Antibody Fv variants against a Shewanella OmpA family protein

Target, an OmpA family protein from Shewanella: MKSLAAFLLLLSANAMAQCDNANHVFDIPYAKNSSYFAGQYAKQLDSFSQTSASDQGYLLLEFKVDPSQLSTEAQQYNKWLAERRIDRVKSYLNKAEYPAPVITRILTASTNVDRSVSLTWCPNEPEAVTMQVASKDE

Starting Fv, with VH and VL each numbered sequentially: VH: QVQLVQSGAEVKKPGASVKVSCKAFGYTFTRYIMHWVRQAPGQGLEWVGWIPDVLGDTNYAQKFQGRVTMTRDTSISTAYMELSRLRSDDTAVYYCARSDYKTEALDIWGQGTMVTVSS VL: DIQMTQSPSSVSASVGDRVTIACRASESIFNELNWYQQRPGKAPQLLIYAADNLESGVPSRFSGSGSGTDFTLTINSLQPEDFATYYCQQIYEDHYTFGGGTKLEIK

Predicted starting complex, target first:
Amino acid sequence: MKSLAAFLLLLSANAMAQCDNANHVFDIPYAKNSSYFAGQYAKQLDSFSQTSASDQGYLLLEFKVDPSQLSTEAQQYNKWLAERRIDRVKSYLNKAEYPAPVITRILTASTNVDRSVSLTWCPNEPEAVTMQVASKDE
Amino acid sequence: QVQLVQSGAEVKKPGASVKVSCKAFGYTFTRYIMHWVRQAPGQGLEWVGWIPDVLGDTNYAQKFQGRVTMTRDTSISTAYMELSRLRSDDTAVYYCARSDYKTEALDIWGQGTMVTVSS
Amino acid sequence: DIQMTQSPSSVSASVGDRVTIACRASESIFNELNWYQQRPGKAPQLLIYAADNLESGVPSRFSGSGSGTDFTLTINSLQPEDFATYYCQQIYEDHYTFGGGTKLEIK
Repeated sequence: MKSLAAFLLLLSANAMAQCDNANHVFDIPYAKNSSYFAGQYAKQLDSFSQTSASDQGYLLLEFKVDPSQLSTEAQQYNKWLAERRIDRVKSYLNKAEYPAPVITRILTASTNVDRSVSLTWCPNEPEAVTMQVASKDE
Repeated sequence: QVQLVQSGAEVKKPGASVKVSCKAFGYTFTRYIMHWVRQAPGQGLEWVGWIPDVLGDTNYAQKFQGRVTMTRDTSISTAYMELSRLRSDDTAVYYCARSDYKTEALDIWGQGTMVTVSS
Repeated sequence: DIQMTQSPSSVSASVGDRVTIACRASESIFNELNWYQQRPGKAPQLLIYAADNLESGVPSRFSGSGSGTDFTLTINSLQPEDFATYYCQQIYEDHYTFGGGTKLEIK
């Protein structure tokens, strides 16, 4: 129950705390039945991790699963594979010493599932910066 | 008691097929992944592949693609590995072993099935 | 596929000795490595999972360490029943591969 409770707490926090001003970074595709991503995406993660993450915020890793029309056992497999895929990316970022918090999420009931881990930057909104951003090229 | 019991030794000629069975006892068969691992005489362990529950999605080592088929019958808690177009270098002990989804470690092994391929 | 290289291929030791066995992965596998013991004529048995977690019932004289590409299995105060062959296994890639094995023999 500990891992489920922690996961539910993270999902609740993420669901309640909208990712305002989300910036999509890139996607990491996976082959069918695989949790191993290609070396070009390892290089992309290296490059990304070297960019300054001094801004306040967090990195959101998401994977979409479609549980419709699946047996309980098929849902178990797909959930395991989704978690494995996300964990490979998160572990790579940890090895690369990526400095920002990394939050993971598995989205269910998605309509267009492509076997990809999606990376999105979710900045915290500074009070003064939010006002100045509103004056940007309108 | 948790255990895996395999079918008996087989002697085959080159070009034939063999089907090894592995019956599970003492645990919920559908909550674990079944793996197959072989060991030629005097050699190390070689992973052949695995099959999760009822999905039918299998994962085979590259060298066995096209020659191995893994199936199961959940009504009798039994997994099967069939290897076709046998060659003399397929002579080995074939083990079944289970893993759970969390650790992915092979925590329970069958006793092994000797398959001998000779003319 | 990720290649797993074990060294040494064999080692002779006496009861009471400390033995270390190395396993190297061809690329980082983080901590996704298991260790197995196989006594002559027997099926393998799990010793360690996730690099350094002892399986239930395994004596505390066994320990695992390492992460990334370099891993070790250590046996403190070798016992007669420890004379066996030891295998590492990576579970990071989709095709789980074993090392070549290290045979531990009585001196």

All structures and binding outcomes here rest on computed models of the interface, not on measurements.

1. The first variant combined VH Glu104Asn in CDR-H3 with VL Glu93Asp in CDR-L3. VH Glu104 had packed against and hydrogen-bonded to target Trp80 and formed a salt bridge with target Arg84, while VL Glu93 only grazed target Tyr36 and Arg84. The variant ranked far higher than the starting design and became the template. VH Asn104 kept the Trp80 interactions without the salt bridge, and VL Asp93 settled against Tyr36. The shorter side chains may have fitted this region more easily, though neither edit was tested alone.

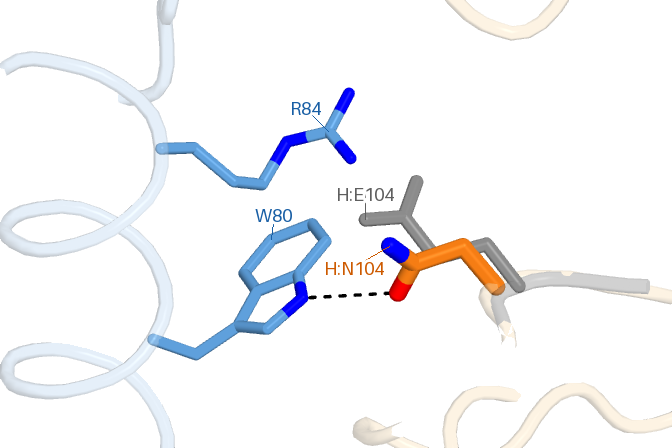
VH Glu104Asn beside target Trp80 and Arg84, with the old side chain in gray, the new one in orange and target residues in blue. In every panel, a dashed line is a polar contact in that particular model; the text follows the consensus of the predictions, so the two can differ.

2. VL Tyr92Asp replaced a CDR-L3 residue that lay against target Tyr36 and Arg88 and hydrogen-bonded to Arg88 through its backbone. This variant was predicted to bind far more weakly, and the template was kept. It could not be placed reliably on the target. An acid might seem a natural partner for arginine, but the small carboxylate probably could not replace the packing surface of a ring.

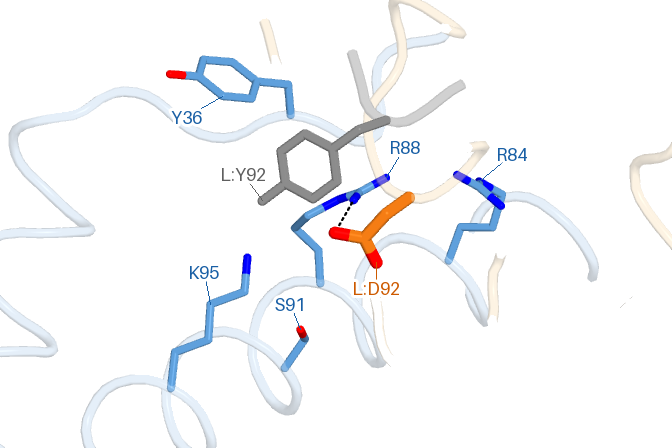
VL Tyr92Asp with target Tyr36, Arg84, Arg88, Ser91 and Lys95.

3. VH Ser99Phe changed a CDR-H3 serine that had no consistent contact with the target. The edit was expected to enhance affinity and was carried forward. VH Phe99 rested against target Trp80, and VH Ile33 gained contact with target Tyr77. Hydrogen bonds from the VH Thr30 backbone to target Gln76 and from VL Tyr96 to target Arg84 were lost. Covering more of the aromatic face of the target helix apparently outweighed those losses.

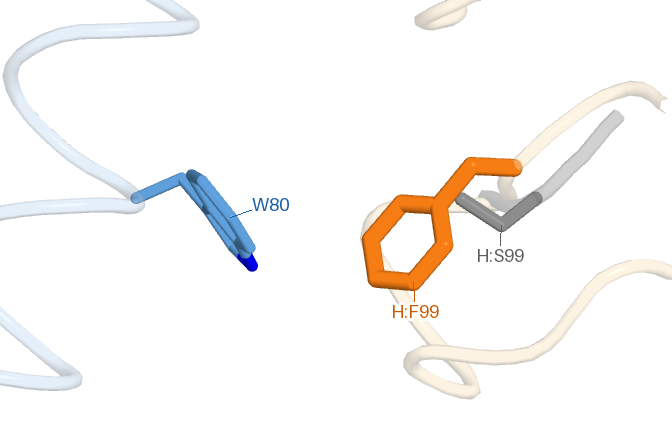
VH Ser99Phe beside target Trp80.

4. VL Ser28Thr added a methyl group to a CDR-L1 residue that only brushed target Lys95. The variant ranked level with the template and was not adopted. Threonine made the same glancing contact, suggesting that the position was too peripheral for so small a change to matter.

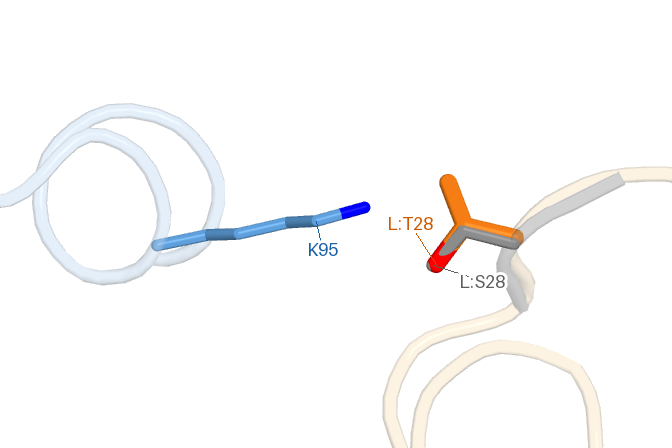
VL Ser28Thr near target Lys95.

5. VL Tyr92His put a smaller ring where tyrosine had packed against target Tyr36 and Arg88. Predicted affinity was essentially unchanged, so the template kept its tyrosine. Histidine preserved the packing and the backbone hydrogen bond to Arg88. Set beside the aspartate in variant 2, this suggested that a flat ring mattered here more than the tyrosine hydroxyl.

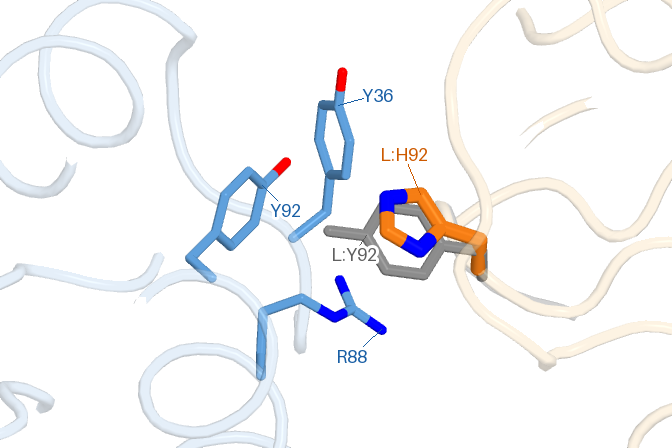
VL Tyr92His with the target's Tyr36, Arg88 and Tyr92.

6. VH Tyr101Phe in CDR-H3 was paired with VL Glu32Asp in CDR-L1. The tyrosine had lain across target Gln76, Tyr77 and Trp80, and in the template the glutamate formed salt bridges with target Arg84 and Arg88. The pair ranked about the same as the template, which stayed in place. VH Phe101 covered the same residues, while VL Asp32 reached only Arg88. Both the hydroxyl and the bridge to Arg84 seemed dispensable, although opposing effects of the two edits could have cancelled.

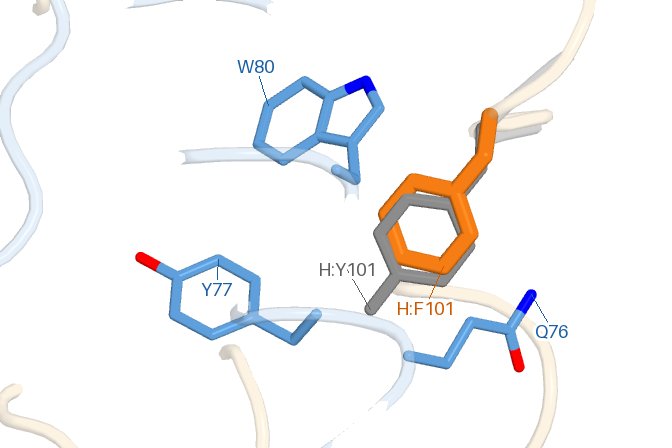
VH Tyr101Phe with target Gln76, Tyr77 and Trp80.

7. VH Tyr101Asp exchanged the ring lying on target Gln76, Tyr77 and Trp80 for a short acid. The result was expected to be a much weaker binder and was set aside. No dependable bound arrangement emerged for it. Since phenylalanine had been tolerated, the likely cause was loss of the ring, perhaps compounded by the cost of placing a charge against a largely aromatic surface.

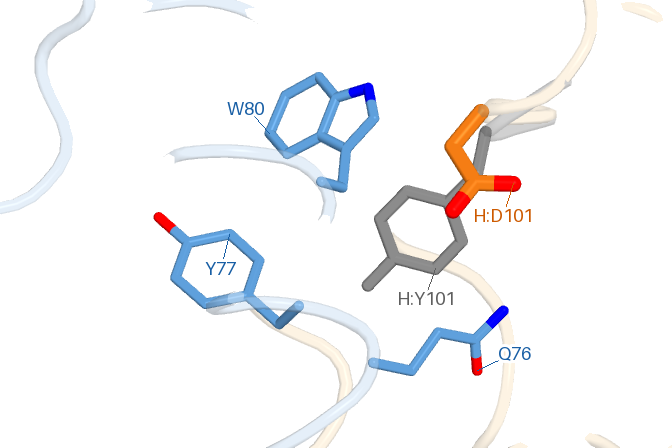
VH Tyr101Asp, laid onto the template's pose, with target Gln76, Tyr77 and Trp80.

8. VH Thr30Arg introduced a positive charge in CDR-H1, where threonine had touched target Glu73. The ranking hardly moved, and the edit was not retained. The arginine kept that contact and added a salt bridge to Glu73, but VH Arg72 lost its own bridge to the same glutamate, and VL Glu27 stopped packing against target Tyr36. One arginine seemed simply to have taken over from another, leaving no net gain.

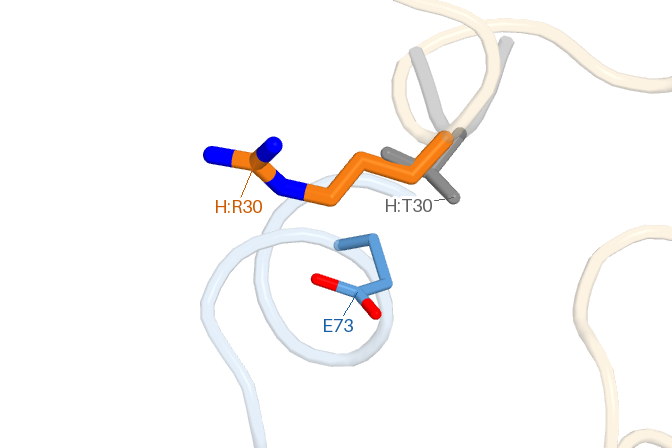
VH Thr30Arg beside target Glu73.

9. VL Asp93Tyr and VL Asp94Leu replaced neighbouring acids in CDR-L3. The first had rested on target Tyr36, and the second had packed against and hydrogen-bonded to target Ser34. Together the edits were expected to reduce affinity sharply, and neither was kept. VL Tyr93 still met Tyr36, but VL Leu94 lost Ser34 and only skimmed target Asn33. VL Glu27 also lost its hydrogen bond and packing with Tyr36. Leucine's side chain cannot hydrogen-bond to this polar loop, and the bulkier tyrosine may have disturbed VL Glu27, but the two effects could not be separated.

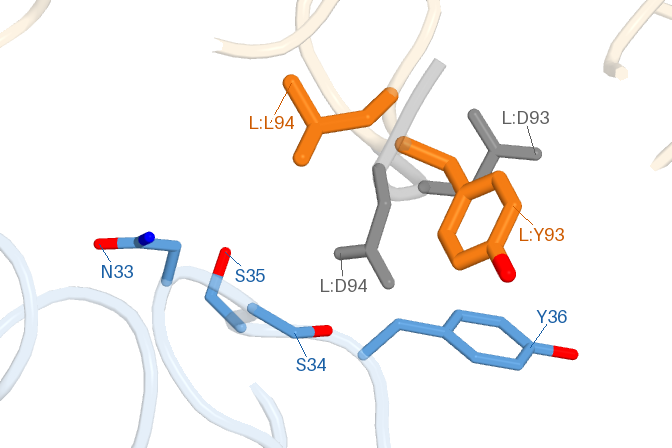
VL Asp93Tyr and VL Asp94Leu with target Asn33, Ser34, Ser35 and Tyr36.

10. VL Tyr92Leu and VL Tyr96Asn altered two CDR-L3 tyrosines. VL Tyr92 had lain against target Tyr36 and Arg88, with a backbone hydrogen bond to the latter, whereas VL Tyr96 made only marginal contact with target Trp80 and Arg84. This variant ranked far lower, leaving the template unchanged. Its position on the target was too uncertain to assign contacts. The result fitted a preference for a ring at VL position 92, though VL Tyr96 may also have helped hold the loop in shape.

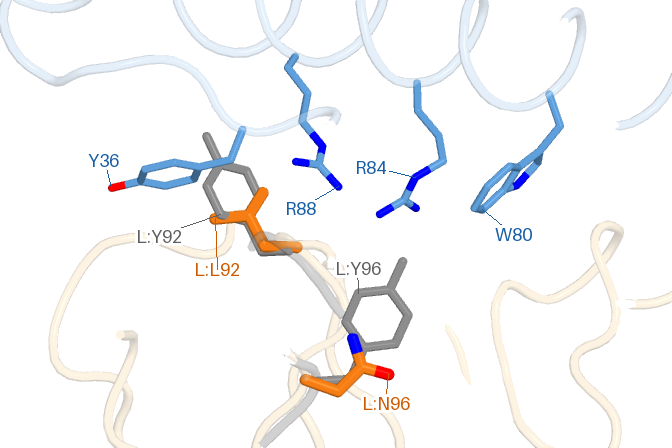
VL Tyr92Leu and VL Tyr96Asn, laid onto the template's pose, with target Tyr36, Trp80, Arg84 and Arg88.

11. VL Phe30Leu and VL Glu32Met were made together in CDR-L1. The phenylalanine had covered target Ser91, Tyr92 and Lys95, and the glutamate had paired with target Arg84 and Arg88. The variant was predicted to bind more weakly and was dropped. VL Leu30 reached only Ser91, while VL Met32 lay along Arg88 with no charge to offer it. Reduced packing, lost salt bridges or both could have been responsible.

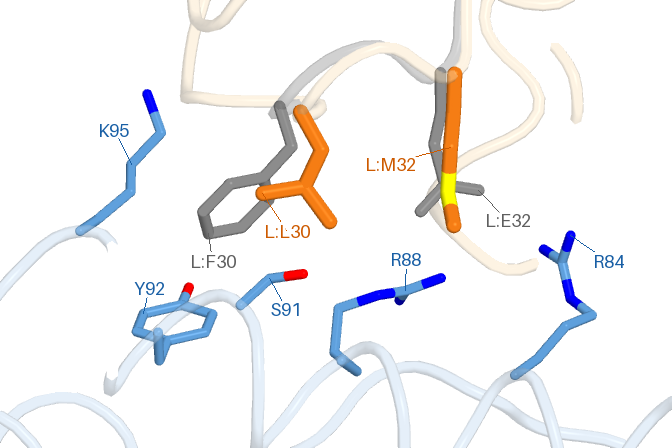
VL Phe30Leu and VL Glu32Met with target Arg84, Arg88, Ser91, Tyr92 and Lys95.

12. VL Phe30Trp enlarged the ring that sat on target Ser91, Tyr92 and Lys95. The variant was expected to bind about as tightly as the template, so phenylalanine stayed. Tryptophan touched the same residues. The site appeared to have room for a larger aromatic group but little more to give it.

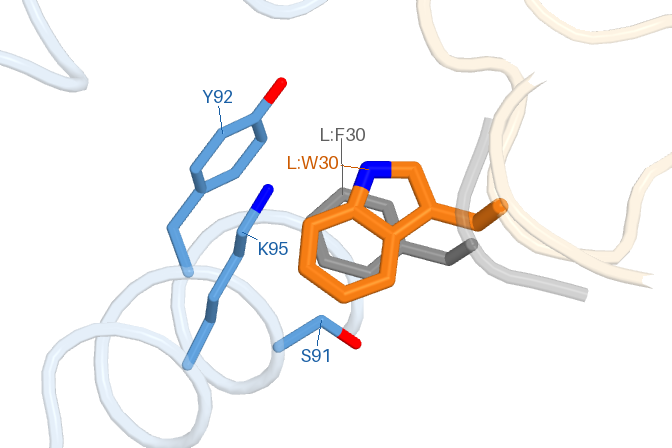
VL Phe30Trp with target Ser91, Tyr92 and Lys95.

13. VH Pro52Ile changed a CDR-H2 proline that leaned on target Tyr77. This variant was predicted to bind more tightly and became the template. Isoleucine also met Tyr77, while VH Trp50 lost contact with it. The salt bridge from VH Arg72 to target Glu73 and the packing of VL Glu27 against target Tyr36 disappeared as well. These contacts did not explain the gain; a closer fit of the branched side chain or a less constrained loop backbone were possibilities.

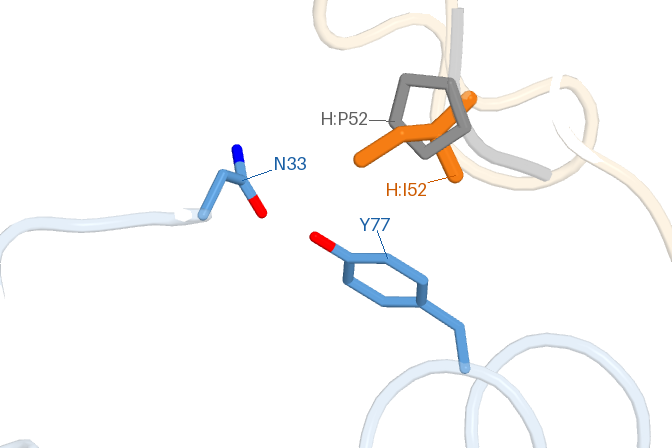
VH Pro52Ile with target Asn33 and Tyr77.

14. VH Phe99Tyr added a hydroxyl to the CDR-H3 ring that rested against target Trp80. It made no appreciable difference to the ranking and was not carried forward. Tyrosine met Trp80 just as phenylalanine had, so the advantage over serine probably came from the ring they share.

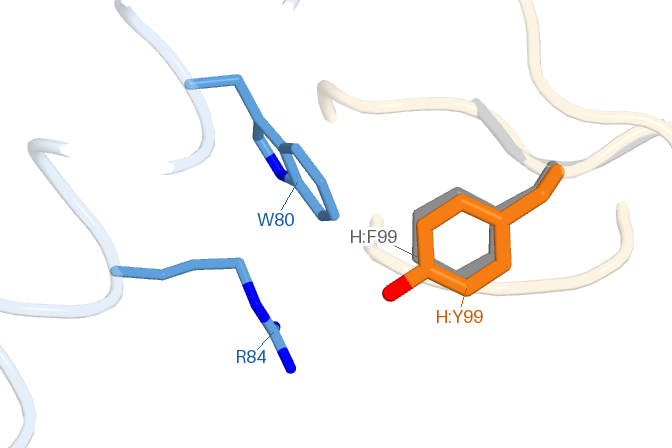
VH Phe99Tyr with target Trp80 and Arg84.

The best design overall was variant 13, which carried VH Pro52Ile, VH Ser99Phe, VH Glu104Asn and VL Glu93Asp. It ranked far higher than the starting design, and its interface was predicted with confidence.

Its sequence: VH: QVQLVQSGAEVKKPGASVKVSCKAFGYTFTRYIMHWVRQAPGQGLEWVGWIIDVLGDTNYAQKFQGRVTMTRDTSISTAYMELSRLRSDDTAVYYCARFDYKTNALDIWGQGTMVTVSS VL: DIQMTQSPSSVSASVGDRVTIACRASESIFNELNWYQQRPGKAPQLLIYAADNLESGVPSRFSGSGSGTDFTLTINSLQPEDFATYYCQQIYDDHYTFGGGTKLEIK

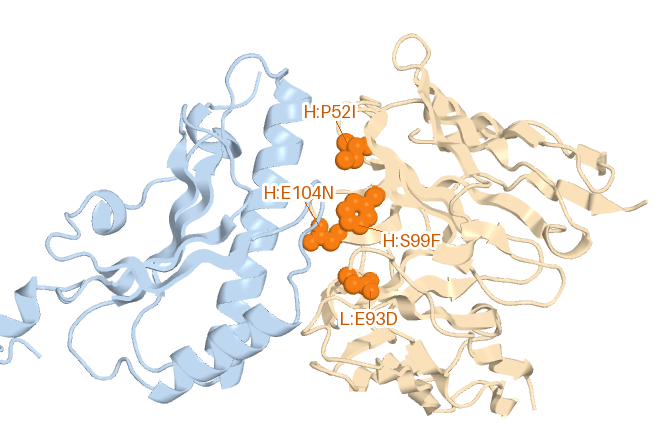
The final complex, with the target in pale blue, the binder in pale orange and the side chains that differ from the start as orange spheres.

On this target, the predictions favored aromatic and hydrophobic cover for the helical face bearing Gln76, Tyr77 and Trp80. That meant rings at VH positions 99 and 101, where phenylalanine and tyrosine appeared interchangeable, and isoleucine over proline at VH position 52. VH Ile33 and VH Leu55 added to this patch in the final model. VH Asn104 hydrogen-bonded to target Trp80, though its advantage was seen only together with VL Asp93.

For VL, the predictions favored a mix of rings and acids. Tyrosine or histidine suited VL position 92, against target Tyr36 and Arg88, and phenylalanine or tryptophan suited VL position 30, against target Ser91, Tyr92 and Lys95. On the less direct evidence of paired edits, they also favored an acid at VL position 32, facing target Arg84 and Arg88, and aspartates at VL positions 93 and 94, beside the target loop from Ser34 to Tyr36.

The predictions argued most clearly against aspartate in place of the ring at VH position 101 or VL position 92. They also disfavored removing the rings at VL positions 92 and 96 together, swapping the CDR-L3 aspartates for bulky uncharged residues, and making VL positions 30 and 32 both aliphatic. Small changes at the rim, or a salt bridge to a target residue that already had a partner, brought no predicted gain.